# A nanobody against the helical face of an archaeal p60 katanin

This site poses a problem of mixed chemistry. Its helices display methionines, leucines and valines beside glutamate, glutamine and lysines, so a binder must cover nonpolar surface while accommodating polar groups and charges of both signs. The target is the AAA family ATPase p60 katanin from Sulfolobaceae, possibly a single domain of it, and the binder is a nanobody. All structures and binding effects described here come from computation, not measurement.

Target: MSAQVMLEDMARKYAILAVKADKEGKVDDAITYYKKAIEVLSQIIVLYPESVARTAYEQMINEYKKRISYLEKVLPASSDGSG

Starting nanobody: QVQLVESGGGLVQAGGSLRLSCAASGRGVSFLAFGWFRQAPGKERDIVAAIFVNVGDAYYADSVKGRFTISRDNAKNTVYLQMNSLKPEDTAVYYCNAVYEDEVTGKILGSWGQGTQVTVSS

Numbering is sequential along each chain, rather than by an antibody scheme. Every substitution is in the binder, and each design is built on and compared with the reference, the best design so far.

## CDR2 near target Glu39 and Lys36

Changing asparagine 54 to serine is expected to improve binding greatly. Asn54 lies against target Glu39 and hydrogen-bonds to it through backbone and side chain. Serine keeps that bonding without pressing against the glutamate, so a compact hydroxyl may fit the carboxylate more comfortably than an amide. This design becomes the reference.

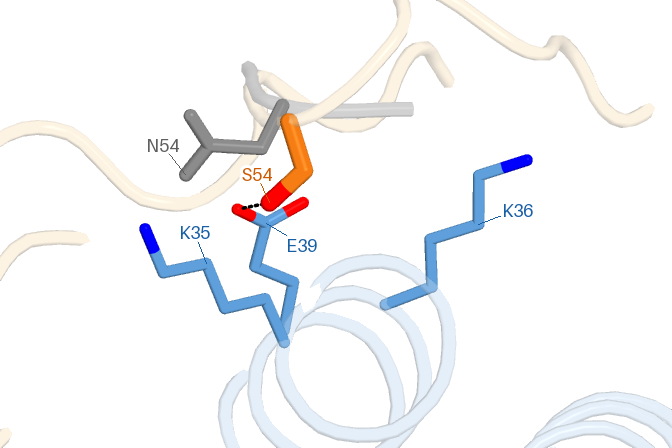
Asparagine 54 to serine near target Lys35, Lys36 and Glu39, with the old side chain gray, the new one orange and target residues blue. These views use one predicted model apiece and draw its polar contacts as dashes; a bond that most other predictions lack is treated as absent in the text.

Should valine 55 to tryptophan be adopted, the target is predicted to be held more weakly. Either side chain rests on target Lys36, and the indole finds no additional partner. Its bulk may be awkward here, although the contacts do not show why. Val55 stays.

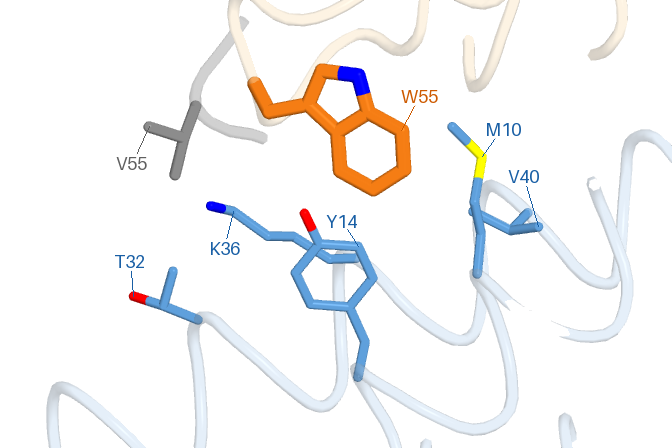
Valine 55 to tryptophan, with target Met10, Tyr14, Thr32, Lys36 and Val40.

Serine 54 to aspartate gives a much worse binder in the model. The backbone hydrogen bond to target Glu39 survives, but the hydroxyl's bond gives way to a carboxylate beside another carboxylate. Repulsion and the missing donor are the likely costs, and serine is kept.

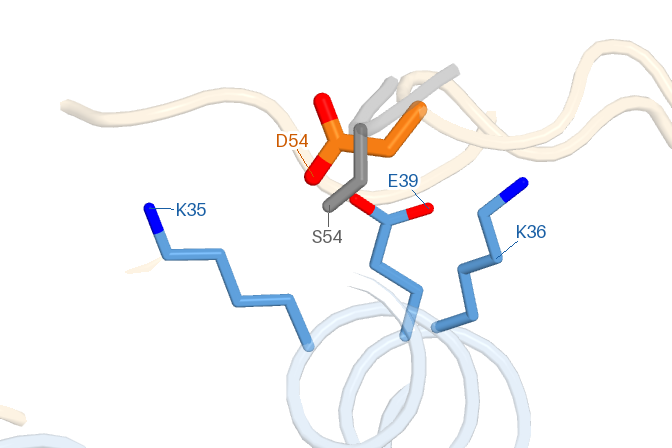
Serine 54 to aspartate beside target Lys35, Lys36 and Glu39.

## The CDR3 and CDR1 flanks

Next to the reference, the leucine 109 to isoleucine variant is predicted to bind about equally well. Both isomers only graze target Val46, so moving the branch point in this CDR3 residue probably matters little. The reference is unchanged.

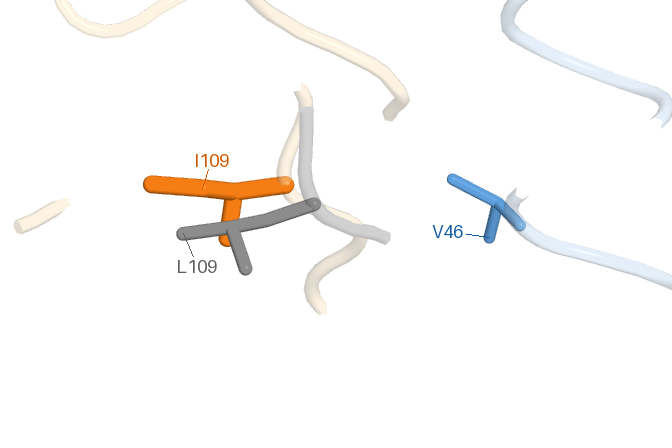
Leucine 109 to isoleucine near target Val46.

Taken on its own, leucine 32 to asparagine appears to disfavor predicted binding. This CDR1 residue still lies against target Glu39 and gains a hydrogen bond to target Ser42. The new bond may not repay the cost of stripping water from an amide and losing leucine's nonpolar cover. Leu32 stays.

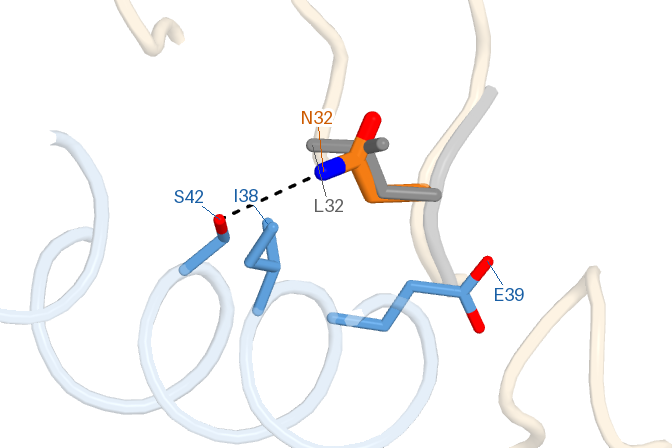
Leucine 32 to asparagine, with target Ile38, Glu39 and Ser42.

## Across the three loops

With valine 55 to glycine, alanine 58 to lysine and valine 104 to arginine in place, the binder is predicted to outperform the reference by a wide margin. Gly55 gives up the contact with target Lys36, Lys58 newly brushes target Met10, and position 104 has no persistent partner before or after. These contacts do not explain the gain. Glycine might let CDR2 settle differently, but no substitution can be credited alone. All three enter the reference.

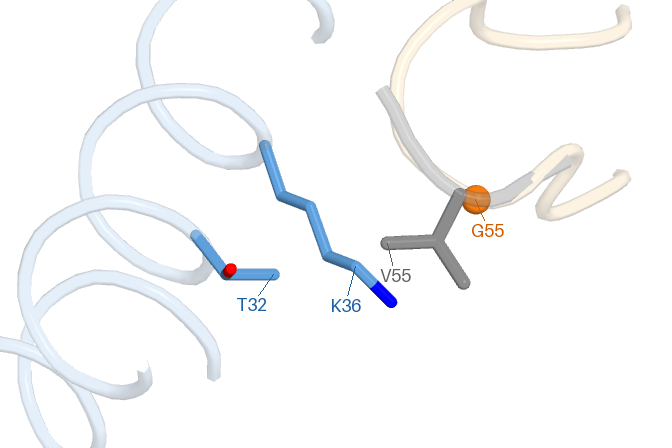
Valine 55 to glycine, with target Thr32 and Lys36.

Combining phenylalanine 52 to leucine, valine 99 to lysine and isoleucine 108 to leucine is expected to weaken binding sharply. No reliable bound arrangement emerges. In the reference, Phe52 covers target Met10, Glu39, Val40 and Gln43, Val99 meets target Ser42, Gln43 and Val46, and Ile108 adjoins Ser42. Shrinking the ring or burying a charge could each disrupt this central patch. None is carried forward.

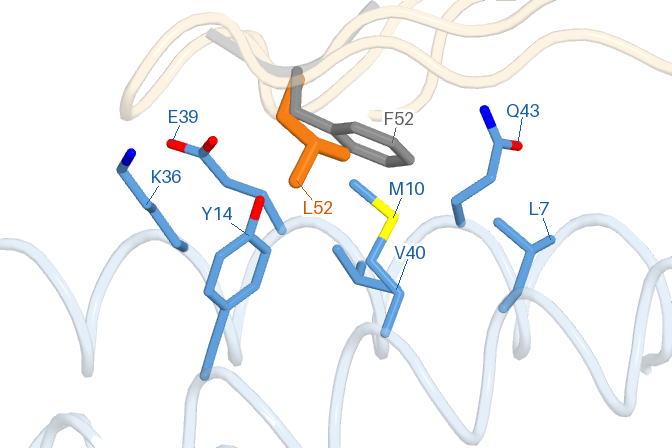
Phenylalanine 52 to leucine, laid onto the earlier design's pose, among target Met10, Glu39, Val40 and Gln43.

Should leucine 32 to asparagine, valine 53 to lysine and glycine 110 to methionine be adopted together, the modelled hold on the target becomes far weaker. Asn32 again bonds to target Ser42, while Lys53 keeps the backbone bond to target Glu39 and leans against it. Met110 reaches target Val46, but framework Trp112 loses target Leu47. Asn32 is already unfavorable alone, and the others' shares are unresolved. The set is dropped.

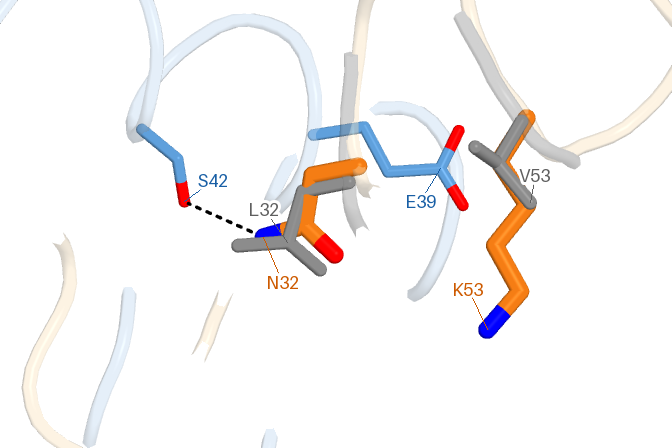
Leucine 32 to asparagine and valine 53 to lysine, with target Glu39 and Ser42.

Leucine 109 to phenylalanine brings essentially no change in predicted binding. Even an aromatic ring only skims target Val46, which suggests that this position lies at the rim. Leucine remains.

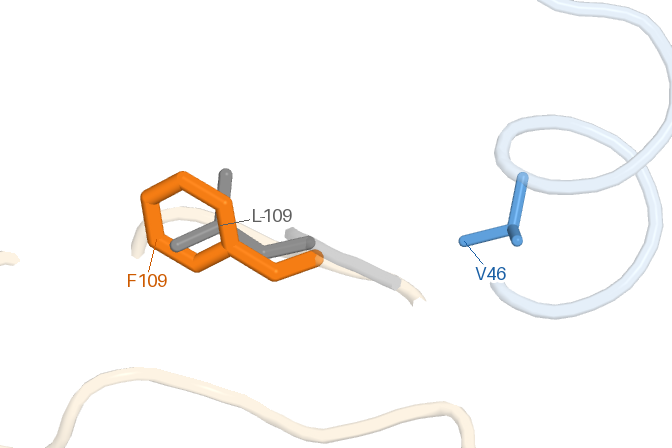
Leucine 109 to phenylalanine near target Val46.

## The approach to target Gln43

Next to the reference, the glycine 35 to valine variant is computed to bind worse. Valine turns a glancing contact with target Gln43 into a firm one. Elsewhere, binder Asn97 gains a hydrogen bond to Gln43 and binder Ile47 meets target Ala3, while binder Tyr59 loses target Leu7. The added bulk seems to shift the fit, so more contact need not mean a better interface. Gly35 stays.

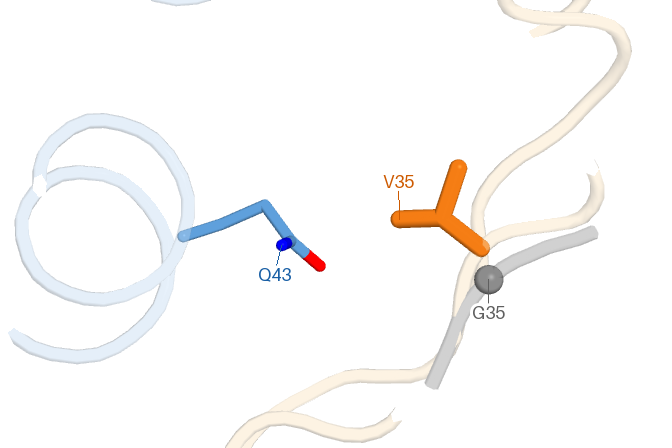
Glycine 35 to valine beside target Gln43.

Taken together, alanine 33 to histidine, valine 53 to asparagine and glycine 110 to isoleucine appear to disfavor predicted binding strongly. The model cannot place this binder with confidence. Originally, Ala33 just reaches target Glu39 and Gln43, the Val53 backbone bonds to Glu39, and Gly110 skims target Val46. Crowding at the small residues is plausible but unproven, and the reference stands.

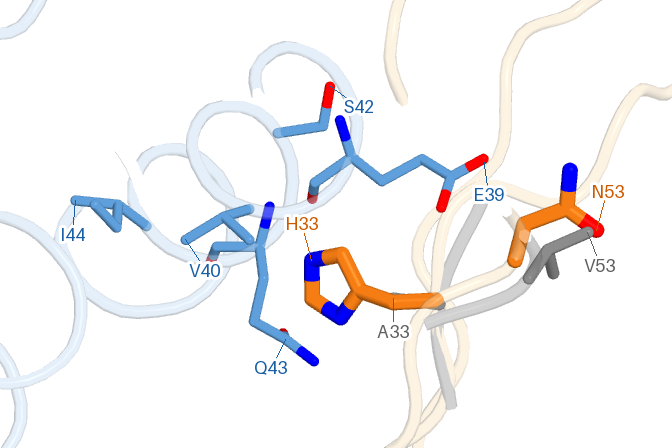
Alanine 33 to histidine and valine 53 to asparagine, laid onto the earlier design's pose, near target Glu39, Ser42 and Gln43.

With phenylalanine 34 to leucine, glycine 35 to lysine and glycine 106 to glutamate in place, the binder is predicted to fall far below the reference. Again the bound arrangement is uncertain. Phe34 and Gly35 had lightly touched target Gln43, and Gly106 target Lys65. Since even valine is unfavorable at 35, lysine is a reasonable suspect, though it is not isolated. None is kept.

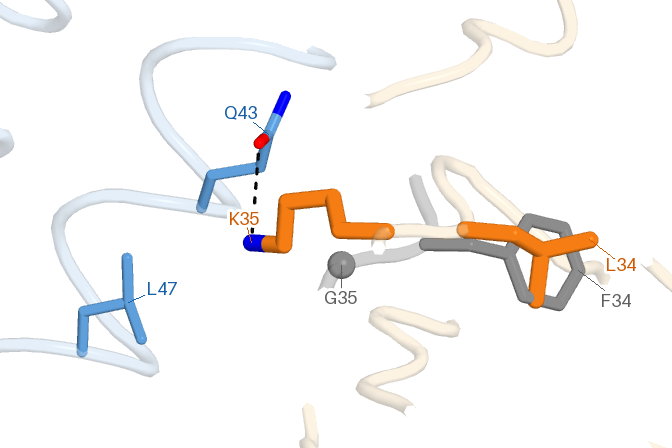
Glycine 35 to lysine and phenylalanine 34 to leucine, with target Gln43 and Leu47.

## Position 57 and the loop margins

Changing aspartate 57 to tryptophan is expected to weaken binding greatly. In the reference, this CDR2 aspartate hydrogen-bonds to target Tyr14 and lies against target Lys36 in a salt bridge. Tryptophan trades all of that for contact with target Met10, and binder Tyr59 loses target Leu7. Nonpolar area seems a poor replacement for matched polar partners, and Asp57 stays.

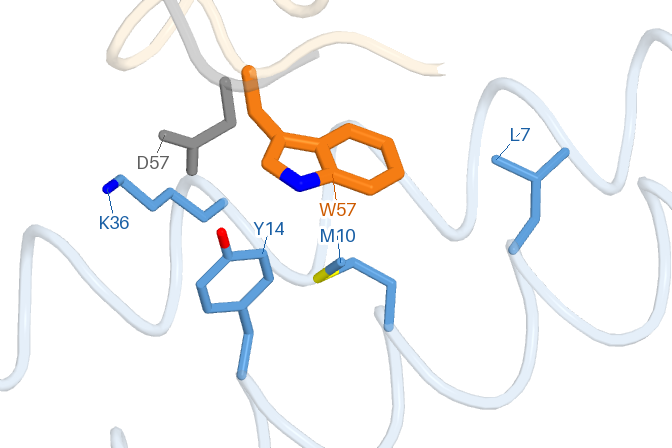
Aspartate 57 to tryptophan among target Leu7, Met10, Tyr14 and Lys36.

Should serine 30 to threonine be adopted, the target is predicted to be held about as tightly. Neither side chain at this CDR1 position makes lasting contact, so the extra methyl has little to act on. Serine is retained.

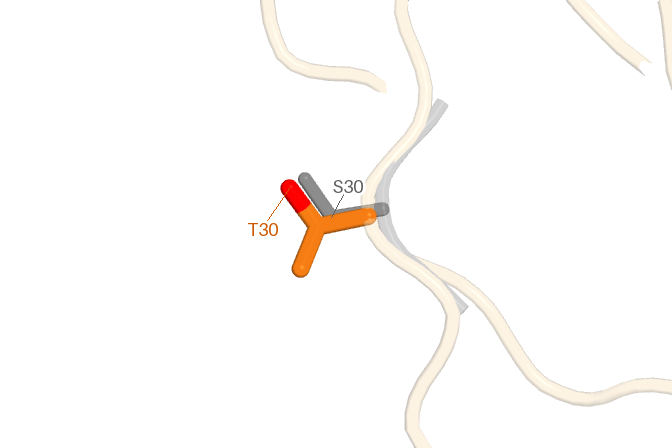
Serine 30 to threonine, with no target residue close enough to draw.

Aspartate 57 to asparagine yields a worse predicted binder. The amide preserves the hydrogen bond to target Tyr14 but loses the salt bridge and packing with target Lys36. Because the shapes are so similar, this points to the value of the negative charge itself. Aspartate is kept.

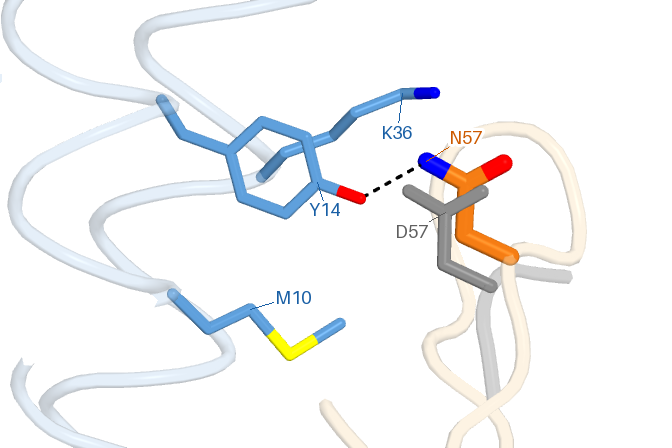
Aspartate 57 to asparagine, with target Met10, Tyr14 and Lys36.

Next to the reference, the phenylalanine 34 to methionine variant is modelled to bind about equally well. The faint contact with target Gln43 disappears, suggesting that it contributes little. Phe34 remains.

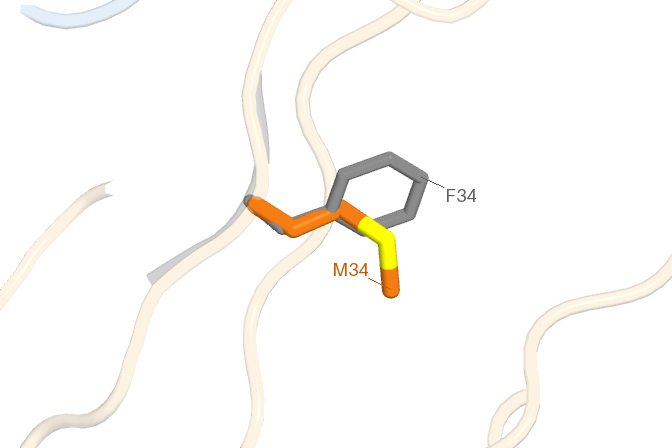
Phenylalanine 34 to methionine, with no target residue within drawing range.

Taken together, phenylalanine 34 to leucine, leucine 109 to lysine and glycine 110 to alanine appear roughly neutral for predicted binding. Leu34 slips away from target Gln43, and Lys109 only grazes target Val46. Ala110 settles on Val46 while binder Trp112 loses target Leu47, perhaps an even trade. Leu34 is tolerated here, which shifts suspicion in its earlier combination toward Lys35 or Glu106. The reference is unchanged.

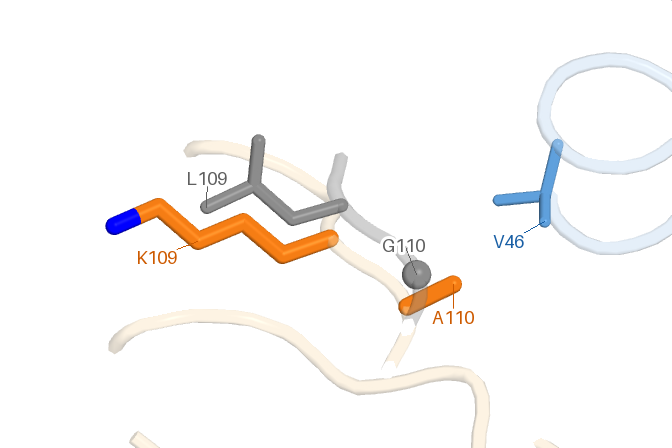
Glycine 110 to alanine and leucine 109 to lysine near target Val46.

## Around the target's N-terminal helix

With leucine 32 to alanine, serine 54 to glycine and tyrosine 59 to phenylalanine in place, the binder is predicted to underperform the reference. Ala32 still meets target Glu39, Phe59 keeps tyrosine's contacts with target Ala3, Met6 and Leu7, and binder Ala33 closes on target Gln43. Gly54 retains only the backbone bond to Glu39. The missing hydroxyl bond is a plausible cost, though not tested alone. The set is dropped.

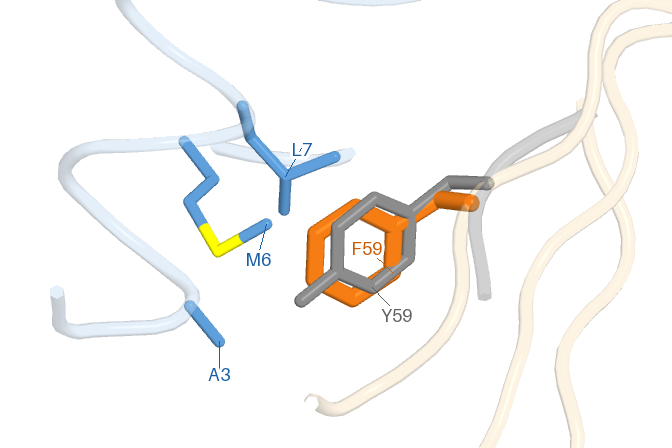
Tyrosine 59 to phenylalanine, with target Ala3, Met6 and Leu7.

Changing tyrosine 59 to leucine is expected to improve binding. Leucine keeps target Met6 and Leu7 and exchanges target Ala3 for Met10, while framework Ile47 takes up Ala3. A branched aliphatic side chain may nest among these nonpolar residues better than a flat ring. This design becomes the reference.

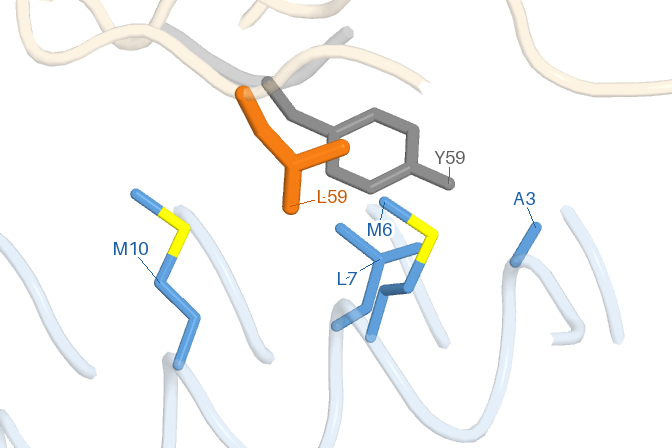
Tyrosine 59 to leucine among target Ala3, Met6, Leu7 and Met10.

This last reference is the best design overall, carrying Ser54, Gly55, Lys58, Leu59 and Arg104. Its interface is modelled with confidence, and it is predicted to bind far better than the starting nanobody.

Final nanobody: QVQLVESGGGLVQAGGSLRLSCAASGRGVSFLAFGWFRQAPGKERDIVAAIFVSGGDKLYADSVKGRFTISRDNAKNTVYLQMNSLKPEDTAVYYCNAVYEDERTGKILGSWGQGTQVTVSS

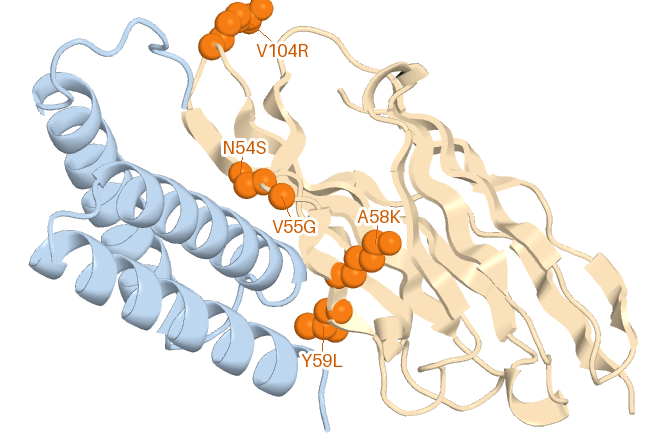
The final complex, with the target pale blue, the binder pale orange and side chains that differ from the start as orange spheres.

## What this target wants

The predictions favor nonpolar cover with precisely placed polar partners. Binder Phe52 spans target Met10, Glu39, Val40 and Gln43, and leucine at 59 suits target Met6, Leu7 and Met10. Binder Val99 and Ile108 cover the area around target Ser42, while framework Phe37 and Trp112 meet target Leu47. The individual needs of these last four, and of Phe52, remain untested.

Target Glu39 is best served by backbone bonds from binder positions 53 and 54, a small neutral donor such as serine at 54, and leucine at 32. Target Tyr14 and Lys36 favor aspartate at 57, and target Lys65 pairs with binder Glu101. Gly55, Lys58 and Arg104 are supported only as a group.

The predictions argue against a negative charge at 54, an uncharged replacement at 57, asparagine at 32, and added bulk at 35 or 55. Binder positions 30, 34 and 109 tolerate the changes tried but offer no predicted gain.